Interviewer: A threonine at the end of a helix lies within this site on DarP, a bacterial ribosome maturation protein.

The target sequence is: MRHNADDLSDDAGDPDDRPSKSQRKRDSDALQNLGKELITLSTERLAKIAMSDTLRNAVREAQRLTKNEAKRRQLQYIGKLMRSEDPSPIRAALDELAGISNAANERMHRLERLREQLLENEAAALDDITAAHPQADVQHLRQLRRNALREKMENRPPRAYREIFQVLKALAEERNEE

The starting minibinder is: MADEKDYYERLNYLIKFLKEGPDGDKAIAKRFLEIFKKSFSDIYDKSPKAQRTFKKFSEFIDKQ

Backbone model:
């Protein structure tokens, strides 16, 4: 569960030793989403993605169906076909189409992780930040880090903590300015 | 014309699908929308109506 009120939360339940059953569920959900992505494609784009004739015909049938129940059943069949074939070419093609949006989301999550690393291990985080963004203002980041740690210790509003993310986000956006 | 009709029909289906599903994950919904837009780029890039319709639905998803 994602916490916005994390000051009072207990973080017990670490999934580090979870059985592969949880991984199989996530993989199955991802495969079903690939099927849903296929049925939203234009005819021309669908034709360019490598897949078996059986799977392609199943996707085109799902595109023709108008009733939600029938389309849902067809999506389940598509998922079964993708599990019995190799979905790698399909995943790669769809990831390429989604690349800008997925990369942006991964970048945001990476920035959040980098902020936490800055608080936990200043030297390693600053090395990573300056390697990716040589124009980063290292002294400003050090000051924000000190202020964020003080805010947490004194139970003050996390103003510097939030500022760190905005600074990191602005650095990532500067890479795109040309 | 017929390709633009497909654009609106599949966009409506996609939005209904995202609204009614147990999805909840905005990153997944945005991925669906980007794939759709790229797949129909020949219509999206040339039709201000298609762009406005897409933007309205994208903003709806952001608010959920």
């Amino acid at each position: 569960m994602r916490h916005n009120a994390d000051d009072l939360s207990d973080d017990a339940g670490d999934p580090d030793d979870r059985p592969s059953k949880s991984q199989r569920k996530r993989d199955s959900d991802a495969l079903q989403n690939l099927g849903k992505e296929l049925i939203t494609l234009s005819t021309e784009r669908l034709a360019k993605i490598a897949m078996s004739d059986t799977l392609r015909n199943a996707v085109r049938e799902a595109q023709r169906l108008t009733k939600n129940e029938a389309k849902r059943r067809q999506l389940q069949y598509i998922g079964k076909l993708m599990r019995s074939e190799d979905p790698s070419p399909i995943r790669a093609a769809l990831d390429e189409l989604a690349g800008i949006s997925n990369a942006a989301n991964e970048r945001m999550h990476r920035l959040e992780r980098l902020r936490e690393q800055l608080l936990e291990n200043e030297a390693a985080a600053l090395d990573d930040i300056t390697a990716a963004h040589p124009q980063a203002d290292v002294q400003h980041l050090r000051q924000l880090r000190r202020n964020a740690l003080r805010e947490k210790m004194e139970n003050r509003p996390p103003r510097a903590y939030r500022e760190i993310f905005q600074v990191l986000k602005a650095l990532a956006e500067e890479r795109n300015e040309e | 014309m017929a390709d633009e009709k497909d654009y609106y029909e599949r966009l409506n289906y996609l939005i209904k699908f995202l609204k009614e599903g147990p999805d909840g994950d905005k990153a997944i919904a945005k991925r669906f929308l980007e794939i759709f837009k790229k797949s129909f780029s020949d219509i999206y890039d040339k039709s201000p109506k298609a762009q406005r319709t897409f933007k309205k639905f994208s903003e709806f998803i952001d608010k959920q």

How do they meet?

Designer: That threonine, target T40, touches L14 on the binder's first helix. The second helix lies against target E37, L41, S42 and L97. All structures and outcomes here are computed, so real binding may differ.

Interviewer: What does the binder mutation K16Q do?

Designer: K16, on the first helix, grazes target N68. Predicted binding is essentially unchanged. Glutamine makes the same glancing contact, and the start remains the working design.

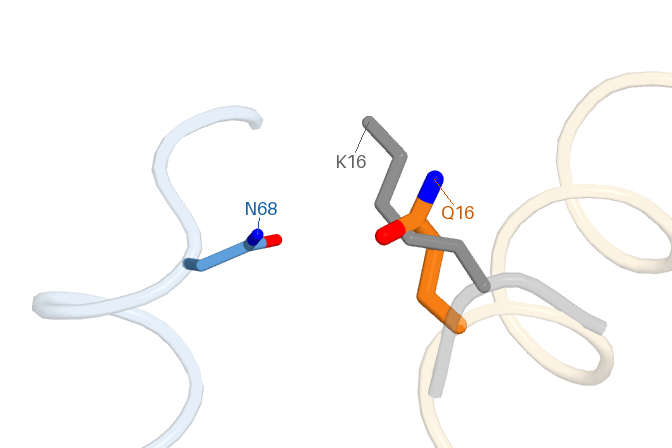
K16Q near target N68, with the old side chain gray, the new orange and target residues blue. Dashes in these pictures mark polar contacts in a single prediction; the description keeps to bonds found in a majority of the models.

Interviewer: And K38A, on the second helix?

Designer: K38 rests against target L97. This candidate is a better predicted binder and becomes the working design. Alanine keeps that contact, while binder E34 gains a hydrogen bond to target S101, and binder E20 to target N68. A small side chain may let the helix settle.

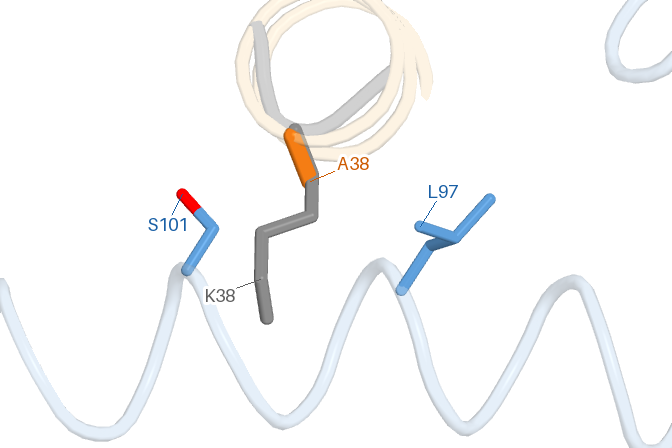
K38A near target L97 and S101, with the old binder laid onto the new pose.

Interviewer: What about neighboring K37L?

Designer: K37 hydrogen-bonds to target N105. Predicted binding stays level, so lysine remains. Leucine only brushes target S101 and the pose shifts, suggesting the bond is dispensable.

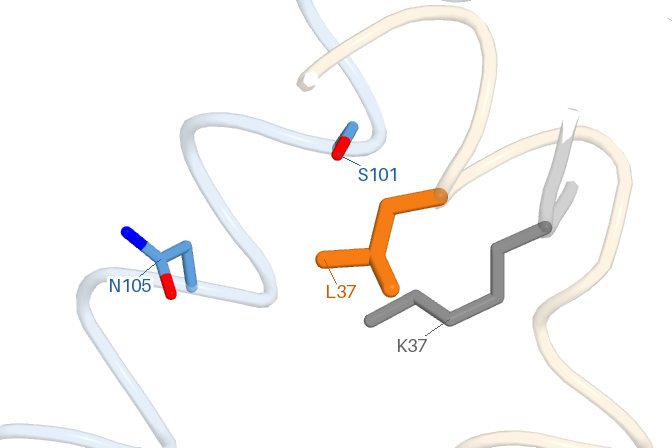
K37L near target S101 and N105.

Interviewer: How does F40A fare?

Designer: F40, on the second helix, leans on target S42. The mutation is predicted to weaken binding. Alanine makes no lasting contact, and binder S39 loses a hydrogen bond to target S42, so the ring probably braces this corner.

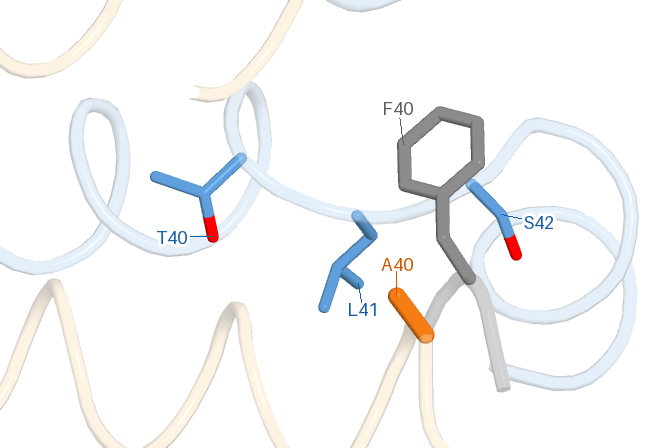
F40A near target T40, L41 and S42.

Interviewer: What happens with R10E and F36D together?

Designer: R10 hydrogen-bonds to target L41's backbone and touches target Q63, while F36 meets target T40. This is a far poorer predicted binder. No reliable pose emerges. Reversing a charge or putting acid at a hydrophobic position could each be responsible.

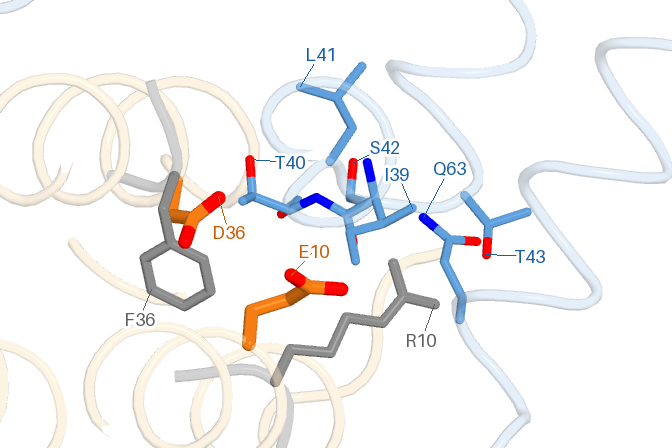
R10E and F36D laid onto the earlier pose, near target T40, L41 and Q63.

Interviewer: And P22L, in the loop between the first two helices?

Designer: P22 has no stable target contact. Leucine is predicted to weaken binding. It makes no stable contact either, so the contacts leave this unexplained, though proline may shape the loop.

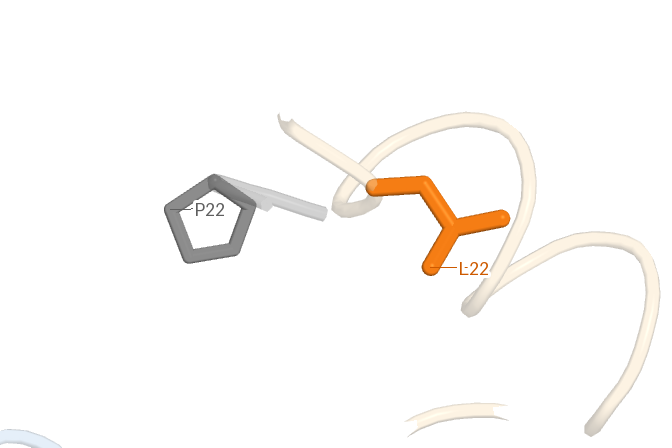
P22L, with the old binder laid onto the new pose.

Interviewer: What about G24I with F32M?

Designer: Loop residue G24 has no steady partner, and F32, on the second helix, lies against target K36 and E37. The candidate is a far better predicted binder, and both mutations carry forward. I24 touches target K36, while M32 keeps the ring's partners and adds target T40. Extra packing may explain it, but this pair alone cannot assign credit.

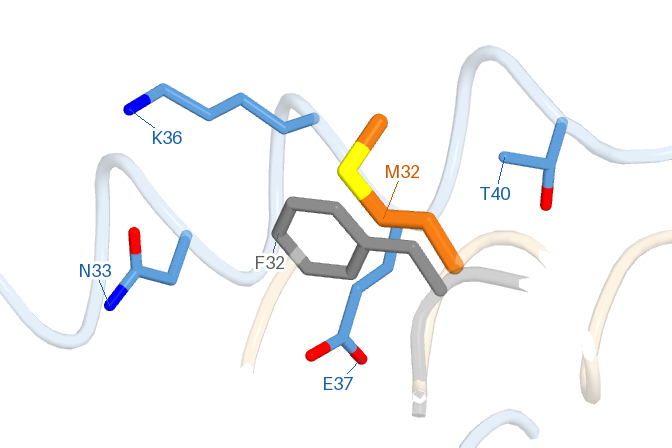
F32M near target N33, K36, E37 and T40.

Interviewer: What does E34M do?

Designer: E34, on the second helix, hydrogen-bonds to target S101 and N105. Predicted binding hardly moves, and glutamate stays. Methionine still touches target S101 and bonds to it through the backbone, which may suffice.

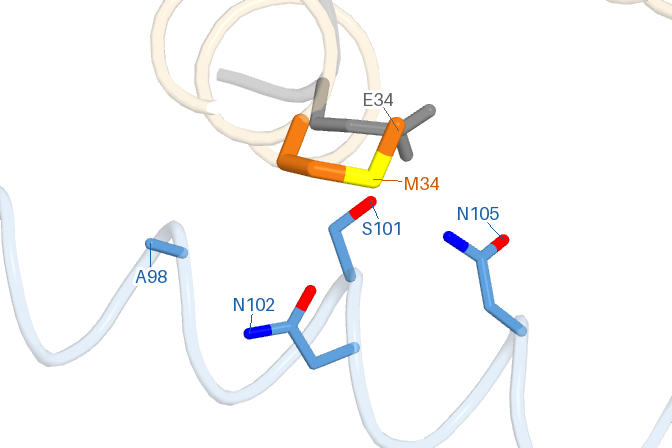
E34M near target A98, S101, N102 and N105.

Interviewer: And E20Q?

Designer: E20, ending the first helix, skims target N68 and R72. The candidate is a comparable predicted binder and is not kept. Its backbone hydrogen bond to target N68 apparently adds little.

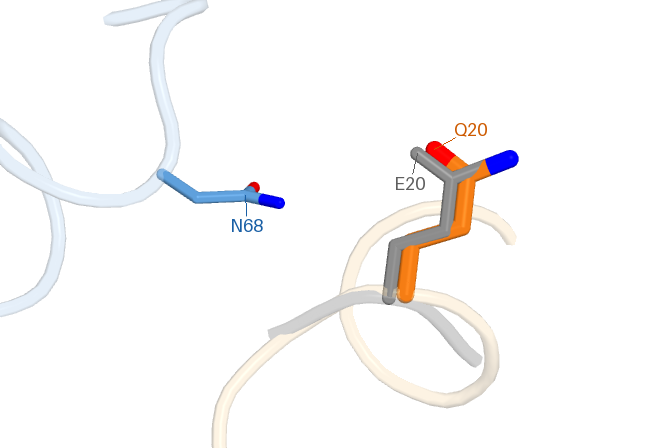
E20Q near target N68.

Interviewer: How about E34S?

Designer: This again replaces the glutamate bonded to target S101 and N105. Predicted binding holds steady, leaving the working design unchanged. Serine bonds to target N102 and, through the backbone, to target S101. The position seems tolerant.

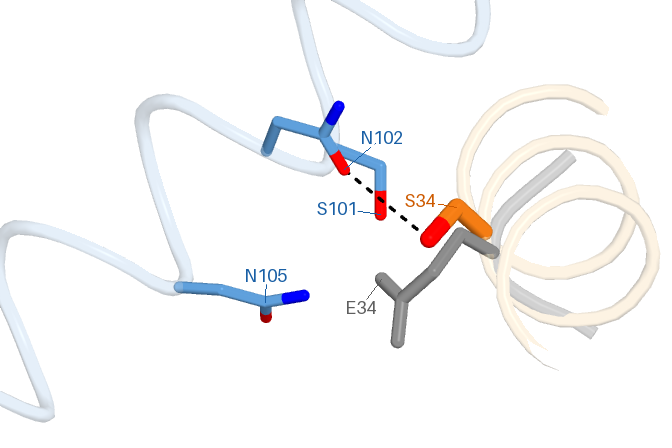
E34S near target S101, N102 and N105.

Interviewer: What about D6E, early in the first helix?

Designer: D6 makes no consistent target contact. The mutation is predicted to strengthen binding and joins the working design. Glutamate touches target S42 and hydrogen-bonds to target T43's backbone and side chain, while the backbones of binder M1 and A2 bond to target E44. One extra methylene probably supplies the reach.

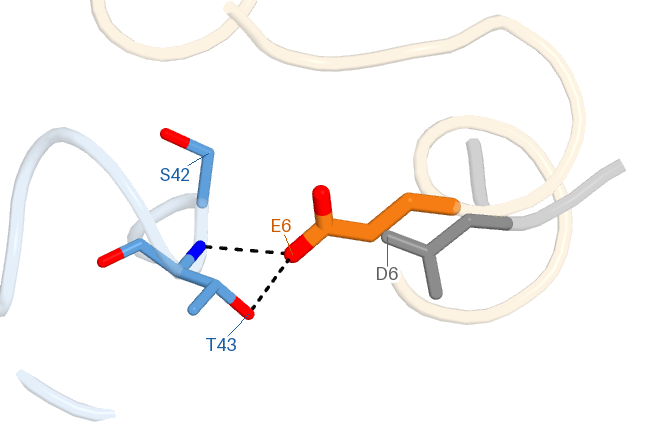
D6E near target S42 and T43.

Interviewer: And M32F?

Designer: M32 sits against target K36, E37 and T40. Restoring phenylalanine gives a far poorer predicted binder. The ring trades target T40 for N33. Since binder I24 remains, methionine itself matters here, perhaps because its flexible chain can bend toward the threonine.

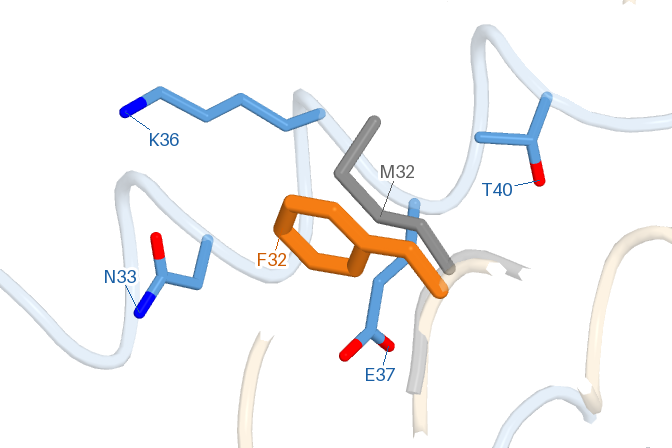
M32F near target N33, K36, E37 and T40.

Interviewer: How does S39D fare?

Designer: S39, on the second helix, touches target L41 and hydrogen-bonds to target S42. Aspartate is predicted to weaken binding. It keeps those bonds and adds a salt bridge to target R45, but binder R10 loses its bond to target L41. The rearrangement may cost more than the charge pair returns.

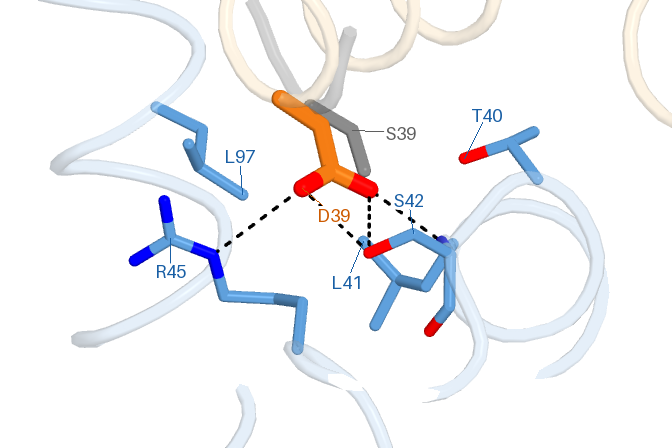
S39D near target L41, S42, R45 and L97.

Interviewer: What about F40S?

Designer: The ring being replaced rests on target S42. The result is a poorer predicted binder. Serine has no steady contact, and binder E6 loses its hold on target S42 and T43. As with alanine, missing bulk seems to unsettle neighboring bonds.

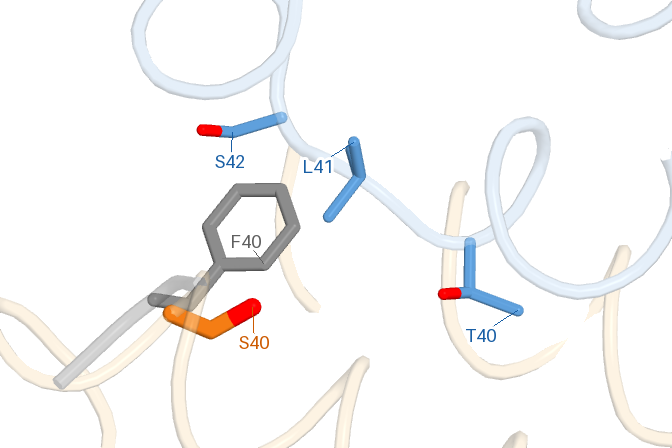
F40S near target T40, L41 and S42.

Interviewer: And G21S, in the loop?

Designer: G21 just reaches target N68. Predicted binding is similar, so glycine stays. Serine hydrogen-bonds to that asparagine, again suggesting that a bond at this edge is worth little.

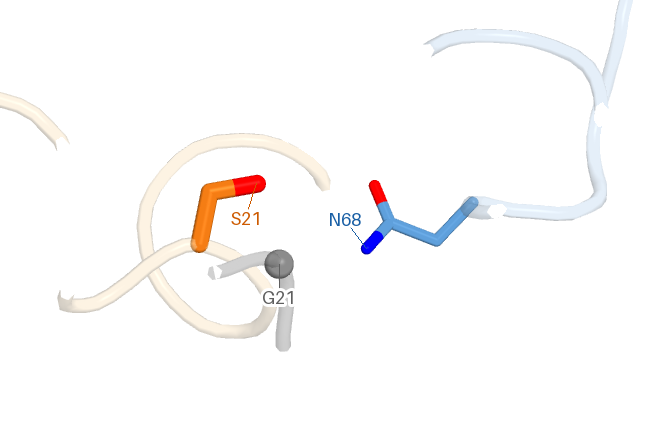
G21S near target N68.

Interviewer: What do F17Y and I28Y do together?

Designer: F17, on the first helix, contacts target K71 and L75, and I28, on the second, contacts target N33. The pair is predicted to weaken binding greatly. Y17 hydrogen-bonds to target K36, and Y28 to target N33 and E37, but binder M32 loses contact with target E37. Polar bonds may be displacing useful packing, though neither mutation can be blamed alone.

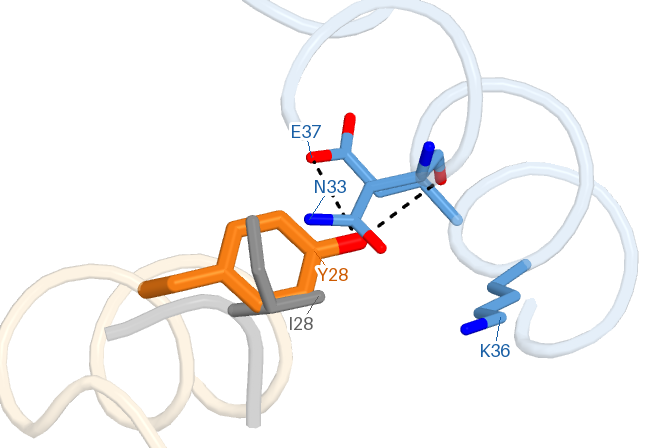
I28Y near target N33, K36 and E37.

Interviewer: How about A38I?

Designer: A38 touches target L97. Isoleucine makes a poorer predicted binder. It also reaches target I100 and S101, but the binder's first two residues lose their bonds to target E44. Like lysine, it may be too large for the best seating.

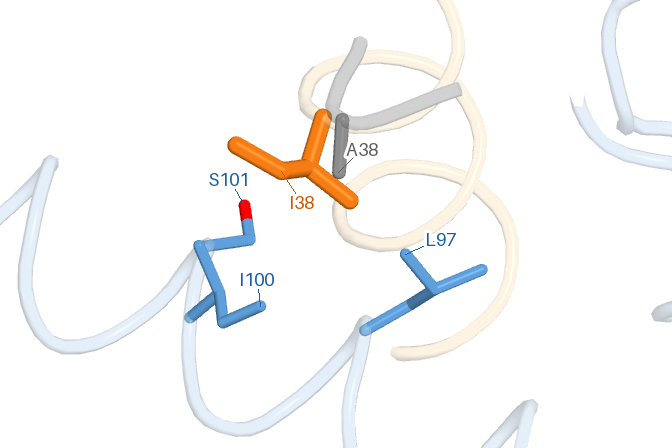
A38I near target L97, I100 and S101.

Interviewer: And M32T?

Designer: Methionine spans target K36, E37 and T40. Threonine is predicted to weaken binding. It merely grazes all three, probably being too short, whereas phenylalanine seems too rigid.

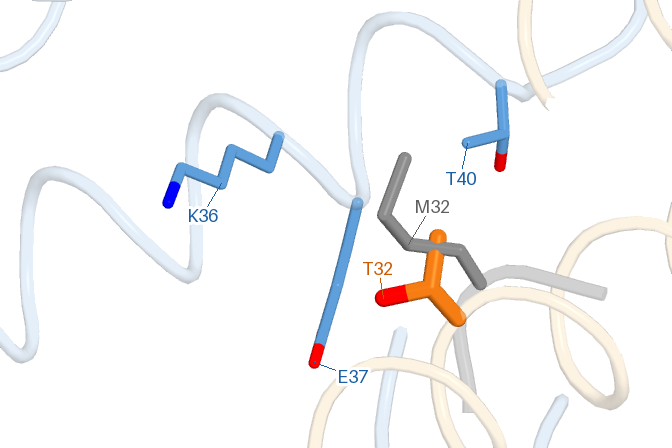
M32T near target K36, E37 and T40.

Interviewer: Which candidate comes out best overall?

Designer: The one carrying D6E, G24I, F32M and K38A, a far better predicted binder than the start, with a confidently modelled interface.

Its sequence is: MADEKEYYERLNYLIKFLKEGPDIDKAIAKRMLEIFKASFSDIYDKSPKAQRTFKKFSEFIDKQ

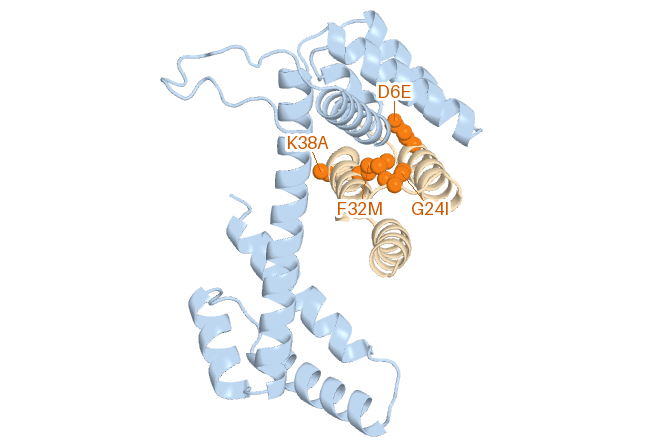
The final complex, with the target pale blue, the binder pale orange and side chains that differ from the start as orange spheres.

Interviewer: What does this target want from a binder?

Designer: The predictions favor a close fit around target T40 through T43. On the binder, that means glutamate at 6 for reach, flexible methionine at 32, small alanine at 38, serine at 39 and bulky phenylalanine at 40, with proline kept at 22. Binder R10, Y13, L14, F17 and I35 supply further packing, and R31 pairs with target E37 and D95, though none of these is varied alone. Binder positions 16, 20, 21, 34 and 37 tolerate the substitutions tried.

The predictions disfavor bulk at 38, aspartate at 39, small residues at 40, and phenylalanine or threonine at 32, as well as paired acids at 10 and 36 or paired tyrosines at 17 and 28. An added hydrogen bond or salt bridge seems a poor trade when it disturbs the surrounding fit.